# A minibinder against a DUF2000 domain-containing protein

Target sequence: MSAELLNPSAPENLNTPENQTAITQPERLVIVLNQDLPSGKAANAAAVLAMTLGQRHPELIGEPLDIADGKSYPGLIPLGISVLSASEQELTNLMIDGGAKGCDVTIFPADGQQTTHYLEFRQAVAIQTEQQLVLLGVAIAGDKKVVRKLVGKLKLFA

Starting binder, 75 residues: GKTYNYRLTDDEYDDVIDLFNFLGIKNVDVEDLDDGKHIRNIFTANYRGDDYELYLDILFDDDGNDEFYLRITLL

Modelled complex:
């Protein structure tokens, strides 16, 4: 064995100018769901997307809820989250355009309904392009003027 | 019917959207009145037996001076 093994390099510094400029606190959150989802599936999709957004933007959680008998519960998000409806093509367009405009985009592909394990789900997604993915939902976090323009033609989810 | 017009601040527009979402007011249509620069969302509501049509408008401005309007029409 050689006297010196190749040491793994230290992790690359990921603080490129693009990464630094992309880190902003979002002013607007929207969740956009496939217009044909039944209410139970729509609620589940919104919950999964919101939990992912919450983990990505923990700073958006407000102050704790203190109640009269001295108990305290975790704060909620003070920023409103609109839940909108869209077609499959509109969801695909939002994923692509939202990303291109610097928003934080989270997707909920239909493959999640067609697989039973997370690894299987990841494998199904990994062989698809953005144009091939079928989306049940998209969450978008970003600048409020940018988000308004992205979703301005979409109706509230009913 | 009687029509009421309100100019909204940026924050008031967000509050109205959140209020409509919370109340479950039906978003019945959306119109593009000026090539993406004027978007009108159309809602209907019934309040105390009267039917209303509500327009919630954004006029996008290239310099960032967007305008927001709410029109309420008693049908």

The site on the target is rich in positive charge. Lys144, Lys145, Arg148 and Lys149 lie in a helical region, followed by a loop running from Gly152 to Phe157. Nearby are Arg28, Ser82 and Val83 in strands, and Gly80 and Ile81 in a loop. The binder meets this surface with its first helix, several strands and a loop.

All structures and outcomes here are computed predictions, untested by experiment. Each mutant is made from the best design so far and compared with it.

## F43G

F43G gives a poorer predicted binder and is set aside. In the starting design, Phe43 on the binder's third strand rests against the target's Leu156. Glycine removes that hydrophobic contact and tends to destabilize strands, either of which may explain why the mutant cannot be placed reliably on the target.

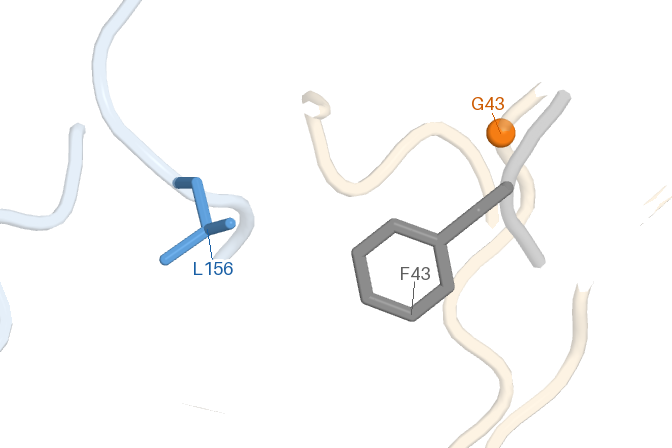
F43G near the target's Leu156, overlaid on the earlier design's pose, with the old side chain gray, the new residue orange and the target blue. These views use one predicted model apiece and draw its polar contacts as dashes; the text follows the consensus of the predictions, so the two can differ.

## D10Y and D14Y

With D10Y and D14Y together, computed binding goes down. Both aspartates, on the binder's first helix, form salt bridges with the target's Lys144 and Arg148, and the mutant has no dependable pose. Trading negative charges for bulky neutral rings probably suits this basic patch badly, though neither replacement can be blamed alone. Both are dropped.

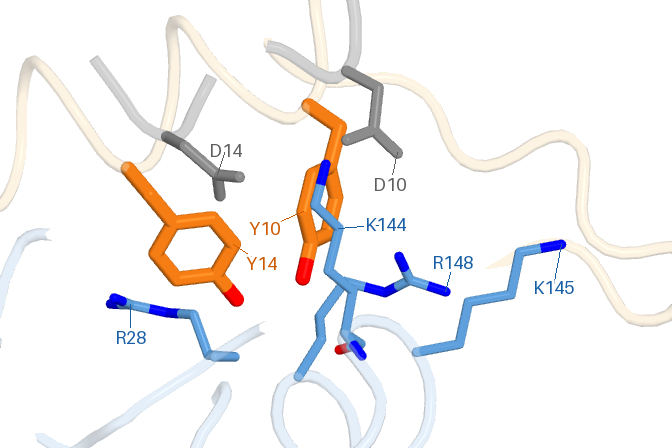
D10Y and D14Y with the target's Arg28, Lys144, Lys145 and Arg148.

## F60Y

The F60Y mutant ranks about the same and is not kept. The binder's loop residue Phe60 lies against the target's Arg148 and Lys149, whereas tyrosine retains only Lys149. Elsewhere, binder Asp18 reaches target Gly80, and binder Asn21 hydrogen-bonds to the backbone of target Ile81, with no net benefit.

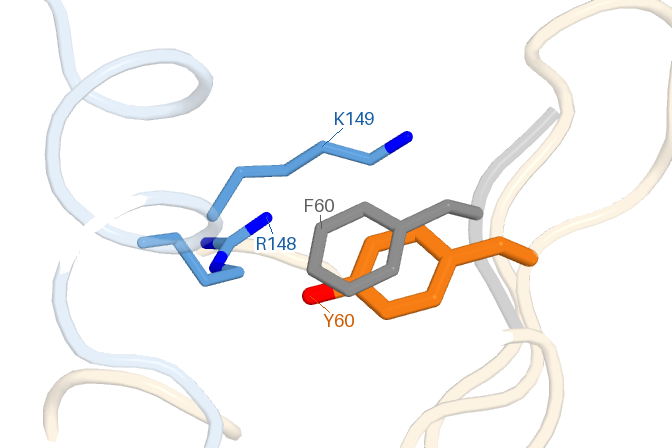
F60Y with the target's Arg148 and Lys149.

## I17T and D18H

I17T with D18H leaves computed binding essentially unchanged, and neither is retained. On the binder's helix, Ile17 grazes the target's Arg28 and Ser82, and threonine grazes only Arg28. Histidine gives up the salt bridge from Asp18 to target Arg28 for a faint contact with Gly80, suggesting that this bridge is dispensable.

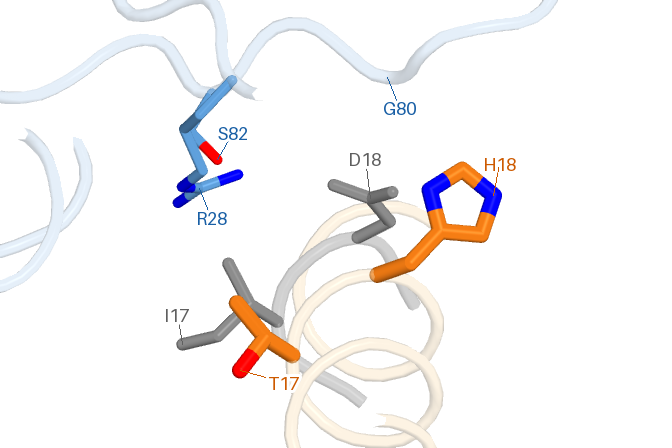
I17T and D18H with the target's Arg28, Gly80 and Ser82.

## I58L and F68W

Combining I58L and F68W makes little predicted difference, so the starting design stays. Both binder positions lie in strands. Leu58 sits against the target's Arg148 and Gly152, where isoleucine only brushed Arg148, and Trp68 keeps the old ring's contact with Arg148. Binder Phe60 loses touch with that arginine, however, so the packing seems redistributed rather than improved.

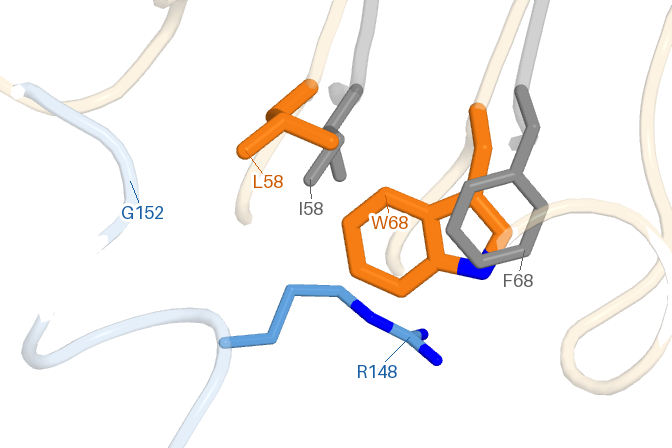
I58L and F68W with the target's Arg148 and Gly152.

## F20R

F20R ranks level with the starting design and is left behind. On the binder's helix, arginine makes fuller contact with the target's Leu156 than Phe20 did, but brings positive charge near target Arg28. Binder Asn27 also loses its contact with Lys155 and its hydrogen bond to the Leu156 backbone. The gain and the costs may cancel.

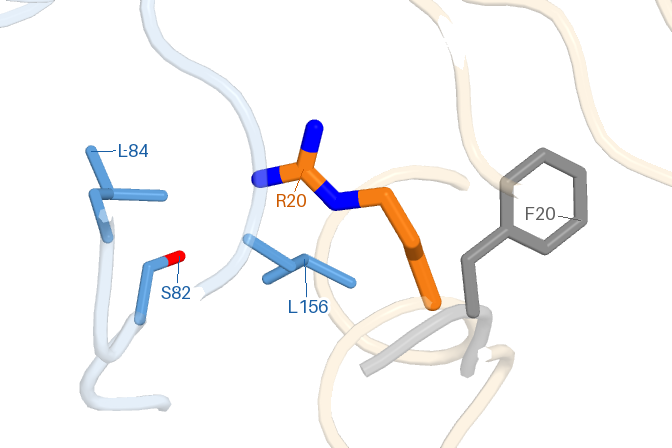
F20R with the target's Ser82, Leu84 and Leu156.

## I39H

The I39H mutant is expected to be a weaker binder and is discarded. Ile39, on the binder's third strand, lies against the target's Lys153, and with histidine the placement of the binder becomes uncertain. A branched hydrocarbon plausibly suits both the strand and the nonpolar stem of lysine better than a polar ring does.

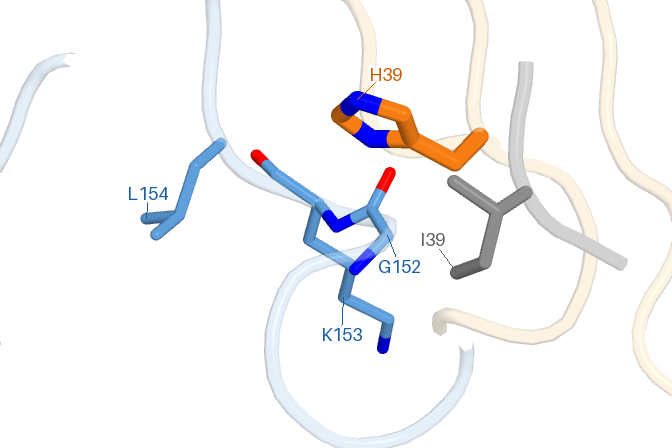
I39H with the target's Gly152, Lys153 and Leu154.

## D66E

Computed binding hardly moves with D66E, which is not adopted. The binder's loop residue Asp66 only skims the target's Lys145, while the longer glutamate lies against it and forms a salt bridge with Arg148. Binder Phe60 loses its own contact with Arg148, perhaps offsetting the gain.

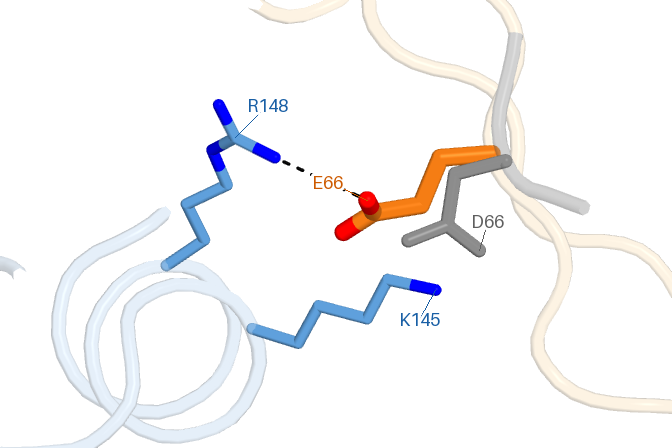
D66E with the target's Lys145 and Arg148.

## D11E

D11E yields a comparable predicted binder and is not carried forward. Asp11, on the binder's helix, pairs with the target's Lys144, but glutamate finds no lasting partner. That salt bridge appears to contribute little.

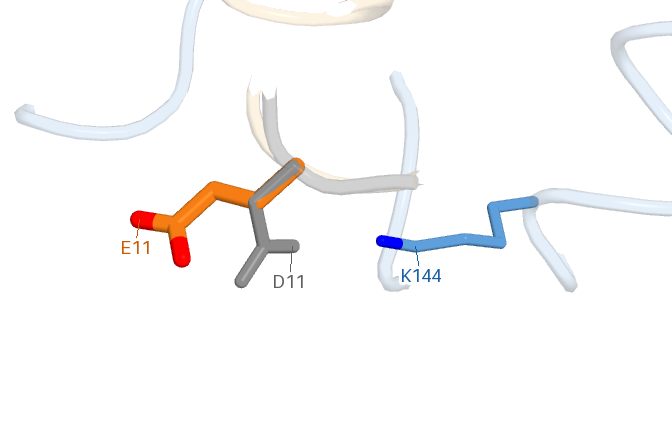
D11E with the target's Lys144.

## D32S

With D32S the ranking again holds steady, and aspartate stays. On the binder's second strand, Asp32 touches the target's Lys153 and forms a salt bridge with it, while serine makes no persistent contact. New hydrogen bonds may compensate, from binder Asp18 to target Ser82 and from binder Asn21 to the Val83 backbone.

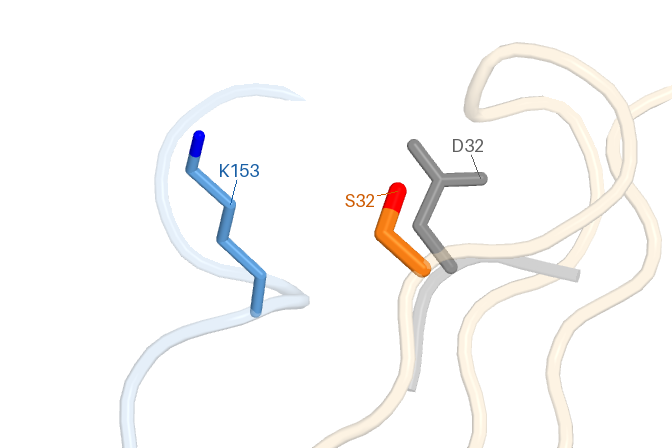
D32S with the target's Lys153.

## N27Y and D29L

The mutant carrying N27Y and D29L ranks worse and is rejected. On the binder's second strand, Asn27 touches the target's Lys155 and Leu156 and hydrogen-bonds to the Leu156 backbone, while Asp29 lies at the fringe of Lys155. No reliable pose emerges after the replacements. Losing a small polar partner for the backbone, or a charge near lysine, could be responsible.

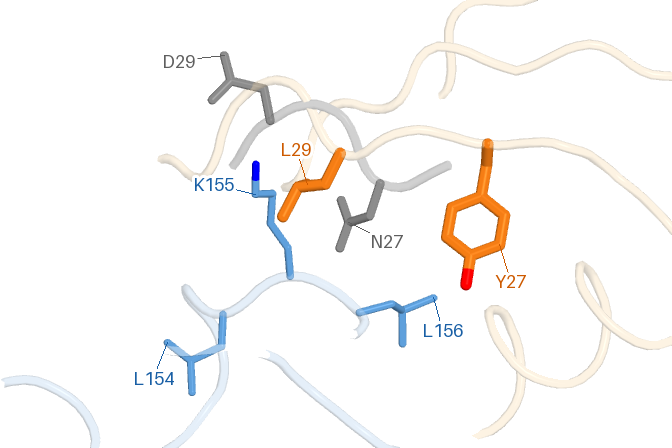
N27Y and D29L overlaid on the earlier design's pose, with the target's Leu154, Lys155 and Leu156.

## N21Q

With N21Q, computed binding goes up sharply, and this mutant becomes the best design so far. Asn21, on the binder's helix, only just reaches the target's Ile81, Val83 and Leu156. Glutamine hydrogen-bonds to the backbone of Ile81 and Val83 and settles against Ser82, Val83 and Leu156. Its extra methylene apparently brings the amide within comfortable reach of the target's main chain. The gain comes even though binder Asp14 loses its salt bridge to Lys144.

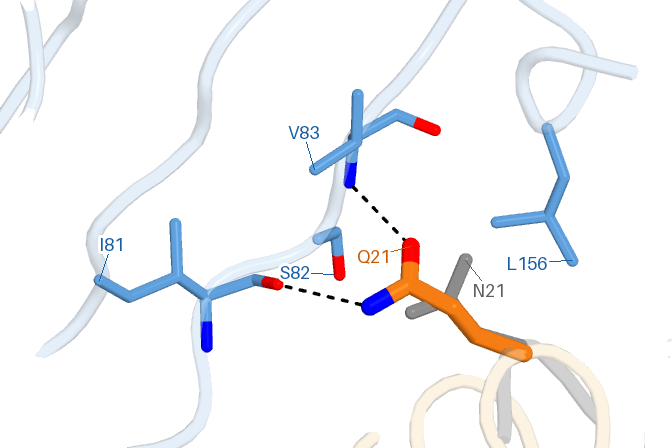
N21Q with the target's Ile81, Ser82, Val83 and Leu156.

## D14Q and N41H

Adding D14Q and N41H gives a better predicted binder, and both are carried forward. On the binder's helix, Gln14 exchanges the aspartate's salt bridge with target Arg148 for a hydrogen bond to Arg28. On the third strand, Asn41 only brushed the target's Gly152, Leu154 and Lys155, whereas histidine hydrogen-bonds to the Gly152 backbone. Binder Asp66 now pairs with Arg148, while Tyr13 loses contact with it and Asp18 loses its bridge to target Arg28. The credit cannot be divided between the replacements.

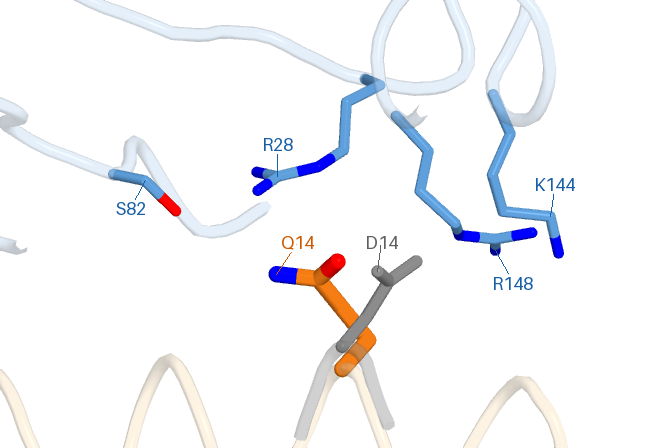
D14Q with the target's Arg28, Ser82, Lys144 and Arg148.

## N5D and Q21N

N5D with Q21N ranks far worse, so neither is kept. Position 5, on the binder's first strand, has no stable target contact as either residue. Asn21 retains the hydrogen bond to the target's Ile81 backbone but loses the one to Val83, along with the close fit against Ser82, Val83 and Leu156. Given the earlier effect of N21Q alone, the shorter side chain is the likely cause.

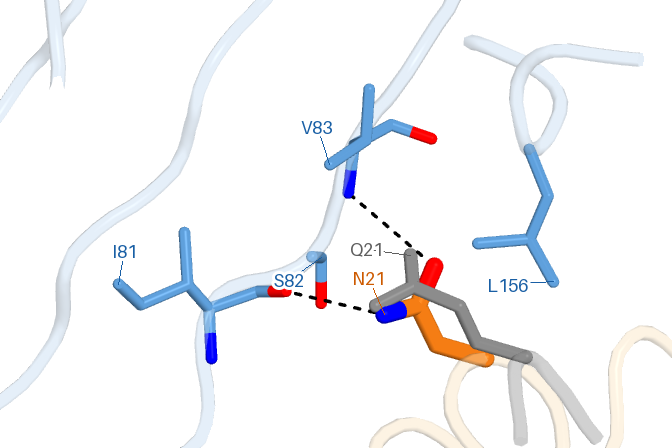
Q21N with the target's Ile81, Ser82, Val83 and Leu156.

## G64E

The G64E mutant is expected to be a stronger binder and becomes the best design so far. The backbone of the binder's loop residue Gly64 already hydrogen-bonds to the target's Lys145. Glutamate preserves that bond and adds a salt bridge to the same lysine, a plausible source of the gain. The binder's helix also changes partners: Asp10 trades its bridge with Lys144 for one with target Arg28, Gln14 leaves Arg28, and Tyr13 returns to Arg148.

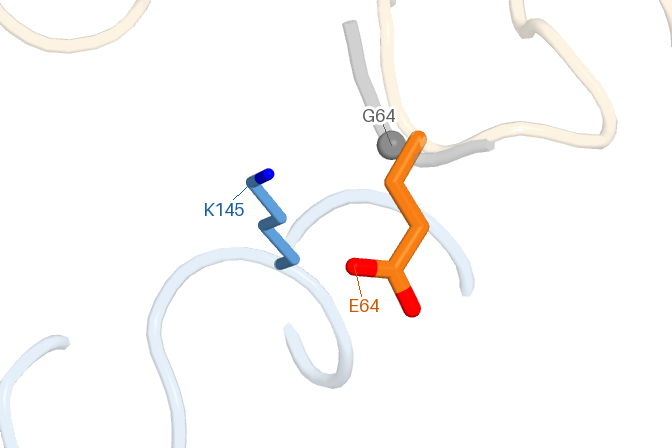
G64E with the target's Lys145.

## Y13I and V28D

Y13I and V28D together leave the ranking much as it is and are not retained. On the binder's helix, isoleucine only grazes the target's Arg148, which Tyr13 lay against, although binder Ile58 moves into contact with that arginine. Binder position 28, in the second strand, remains marginal to target Lys155. Other contacts shift both ways without net effect.

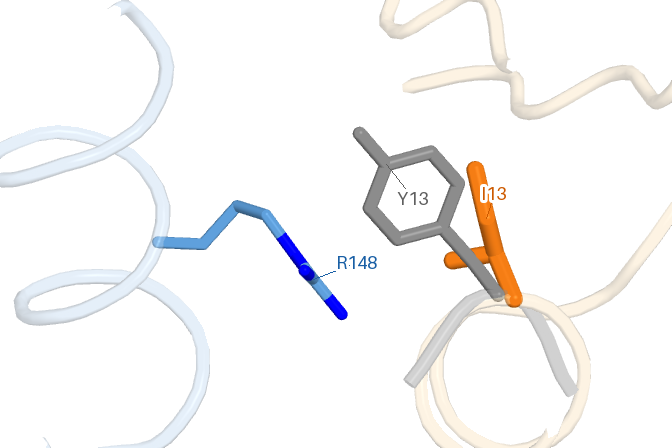
Y13I with the target's Arg148.

## V28D

V28D alone also produces no appreciable change in computed binding, and valine stays. Either side chain makes only glancing contact with the target's Lys155, so the added charge is probably too peripheral to help.

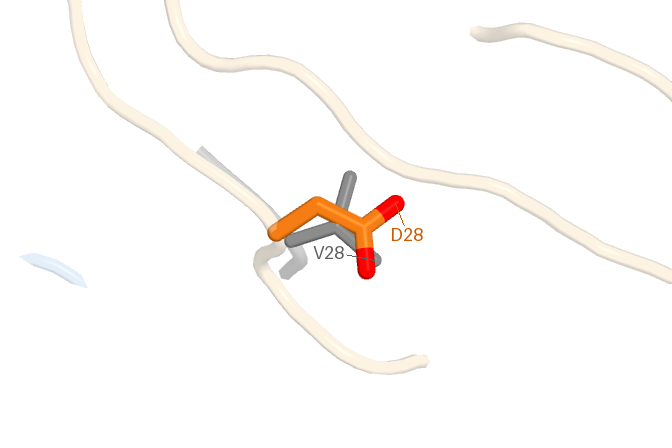
V28D, with no target residue close enough to be drawn.

## D29K and D61Y

Computed binding goes down steeply with D29K and D61Y, and both are dropped. The binder's Asp29 lies at the edge of target Lys155, and its loop residue Asp61 has no steady target contact. These sparse contacts do not explain why the mutant lacks a trustworthy pose. The binder does become less negative, which may be unfavorable against so basic a site.

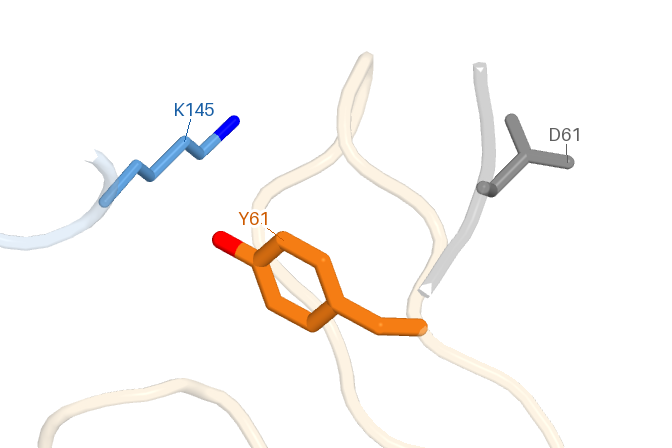
D61Y overlaid on the earlier design's pose, with the target's Lys145.

## H41F

H41F makes a much poorer predicted binder and is not kept. The binder's His41 hydrogen-bonds to the backbone of target Gly152 and lies against Lys153 and Leu154. With phenylalanine, no convincing complex is predicted. Its ring cannot donate that hydrogen bond, which suggests that aromatic bulk alone is insufficient here.

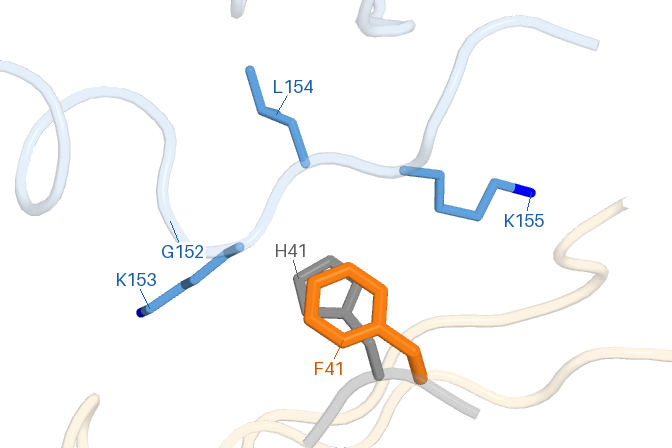
H41F with the target's Gly152, Lys153, Leu154 and Lys155.

## What this target wants from a binder

The best design overall carries D14Q, N21Q, N41H and G64E. It ranks far better than the start, and its interface is predicted with confidence.

Final sequence: GKTYNYRLTDDEYQDVIDLFQFLGIKNVDVEDLDDGKHIRHIFTANYRGDDYELYLDILFDDDENDEFYLRITLL

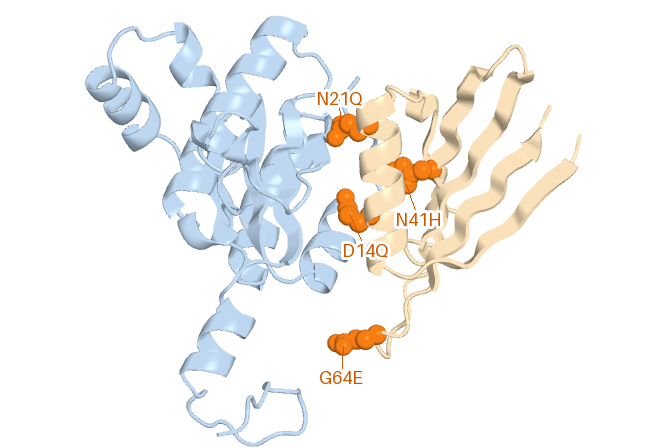
The final complex, with the target pale blue, the binder pale orange and the side chains that differ from the start as orange spheres.

Above all, the predictions favor polar side chains that reach the target's backbone. Binder position 21 does best with glutamine, which in the final complex bonds to Val83 and touches Leu156. Position 41 favors histidine, bonded to Gly152, over phenylalanine. Asn27 makes a similar bond to Leu156, though it is never replaced alone. Around these, the predictions favor hydrophobic support from binder Ile39 against Lys153 and Phe43 against Leu156.

Negative charge is favored at particular places. Binder Glu64 pairs with target Lys145, and Asp10 with Arg28 and Arg148, while neutral Gln14 serves by hydrogen-bonding to Ser82 and Arg148. The salt bridges from binder positions 11, 18 and 32 appear expendable, and the packing at 13, 58, 60 and 68 tolerates the replacements tried without improving.

The predictions argue against shortening binder Gln21, removing the hydrogen-bond donor at 41, or giving up the hydrophobic side chains at 39 and 43. They also suggest caution in exchanging the binder's aspartates for bulky or basic residues, although that evidence comes only from paired replacements.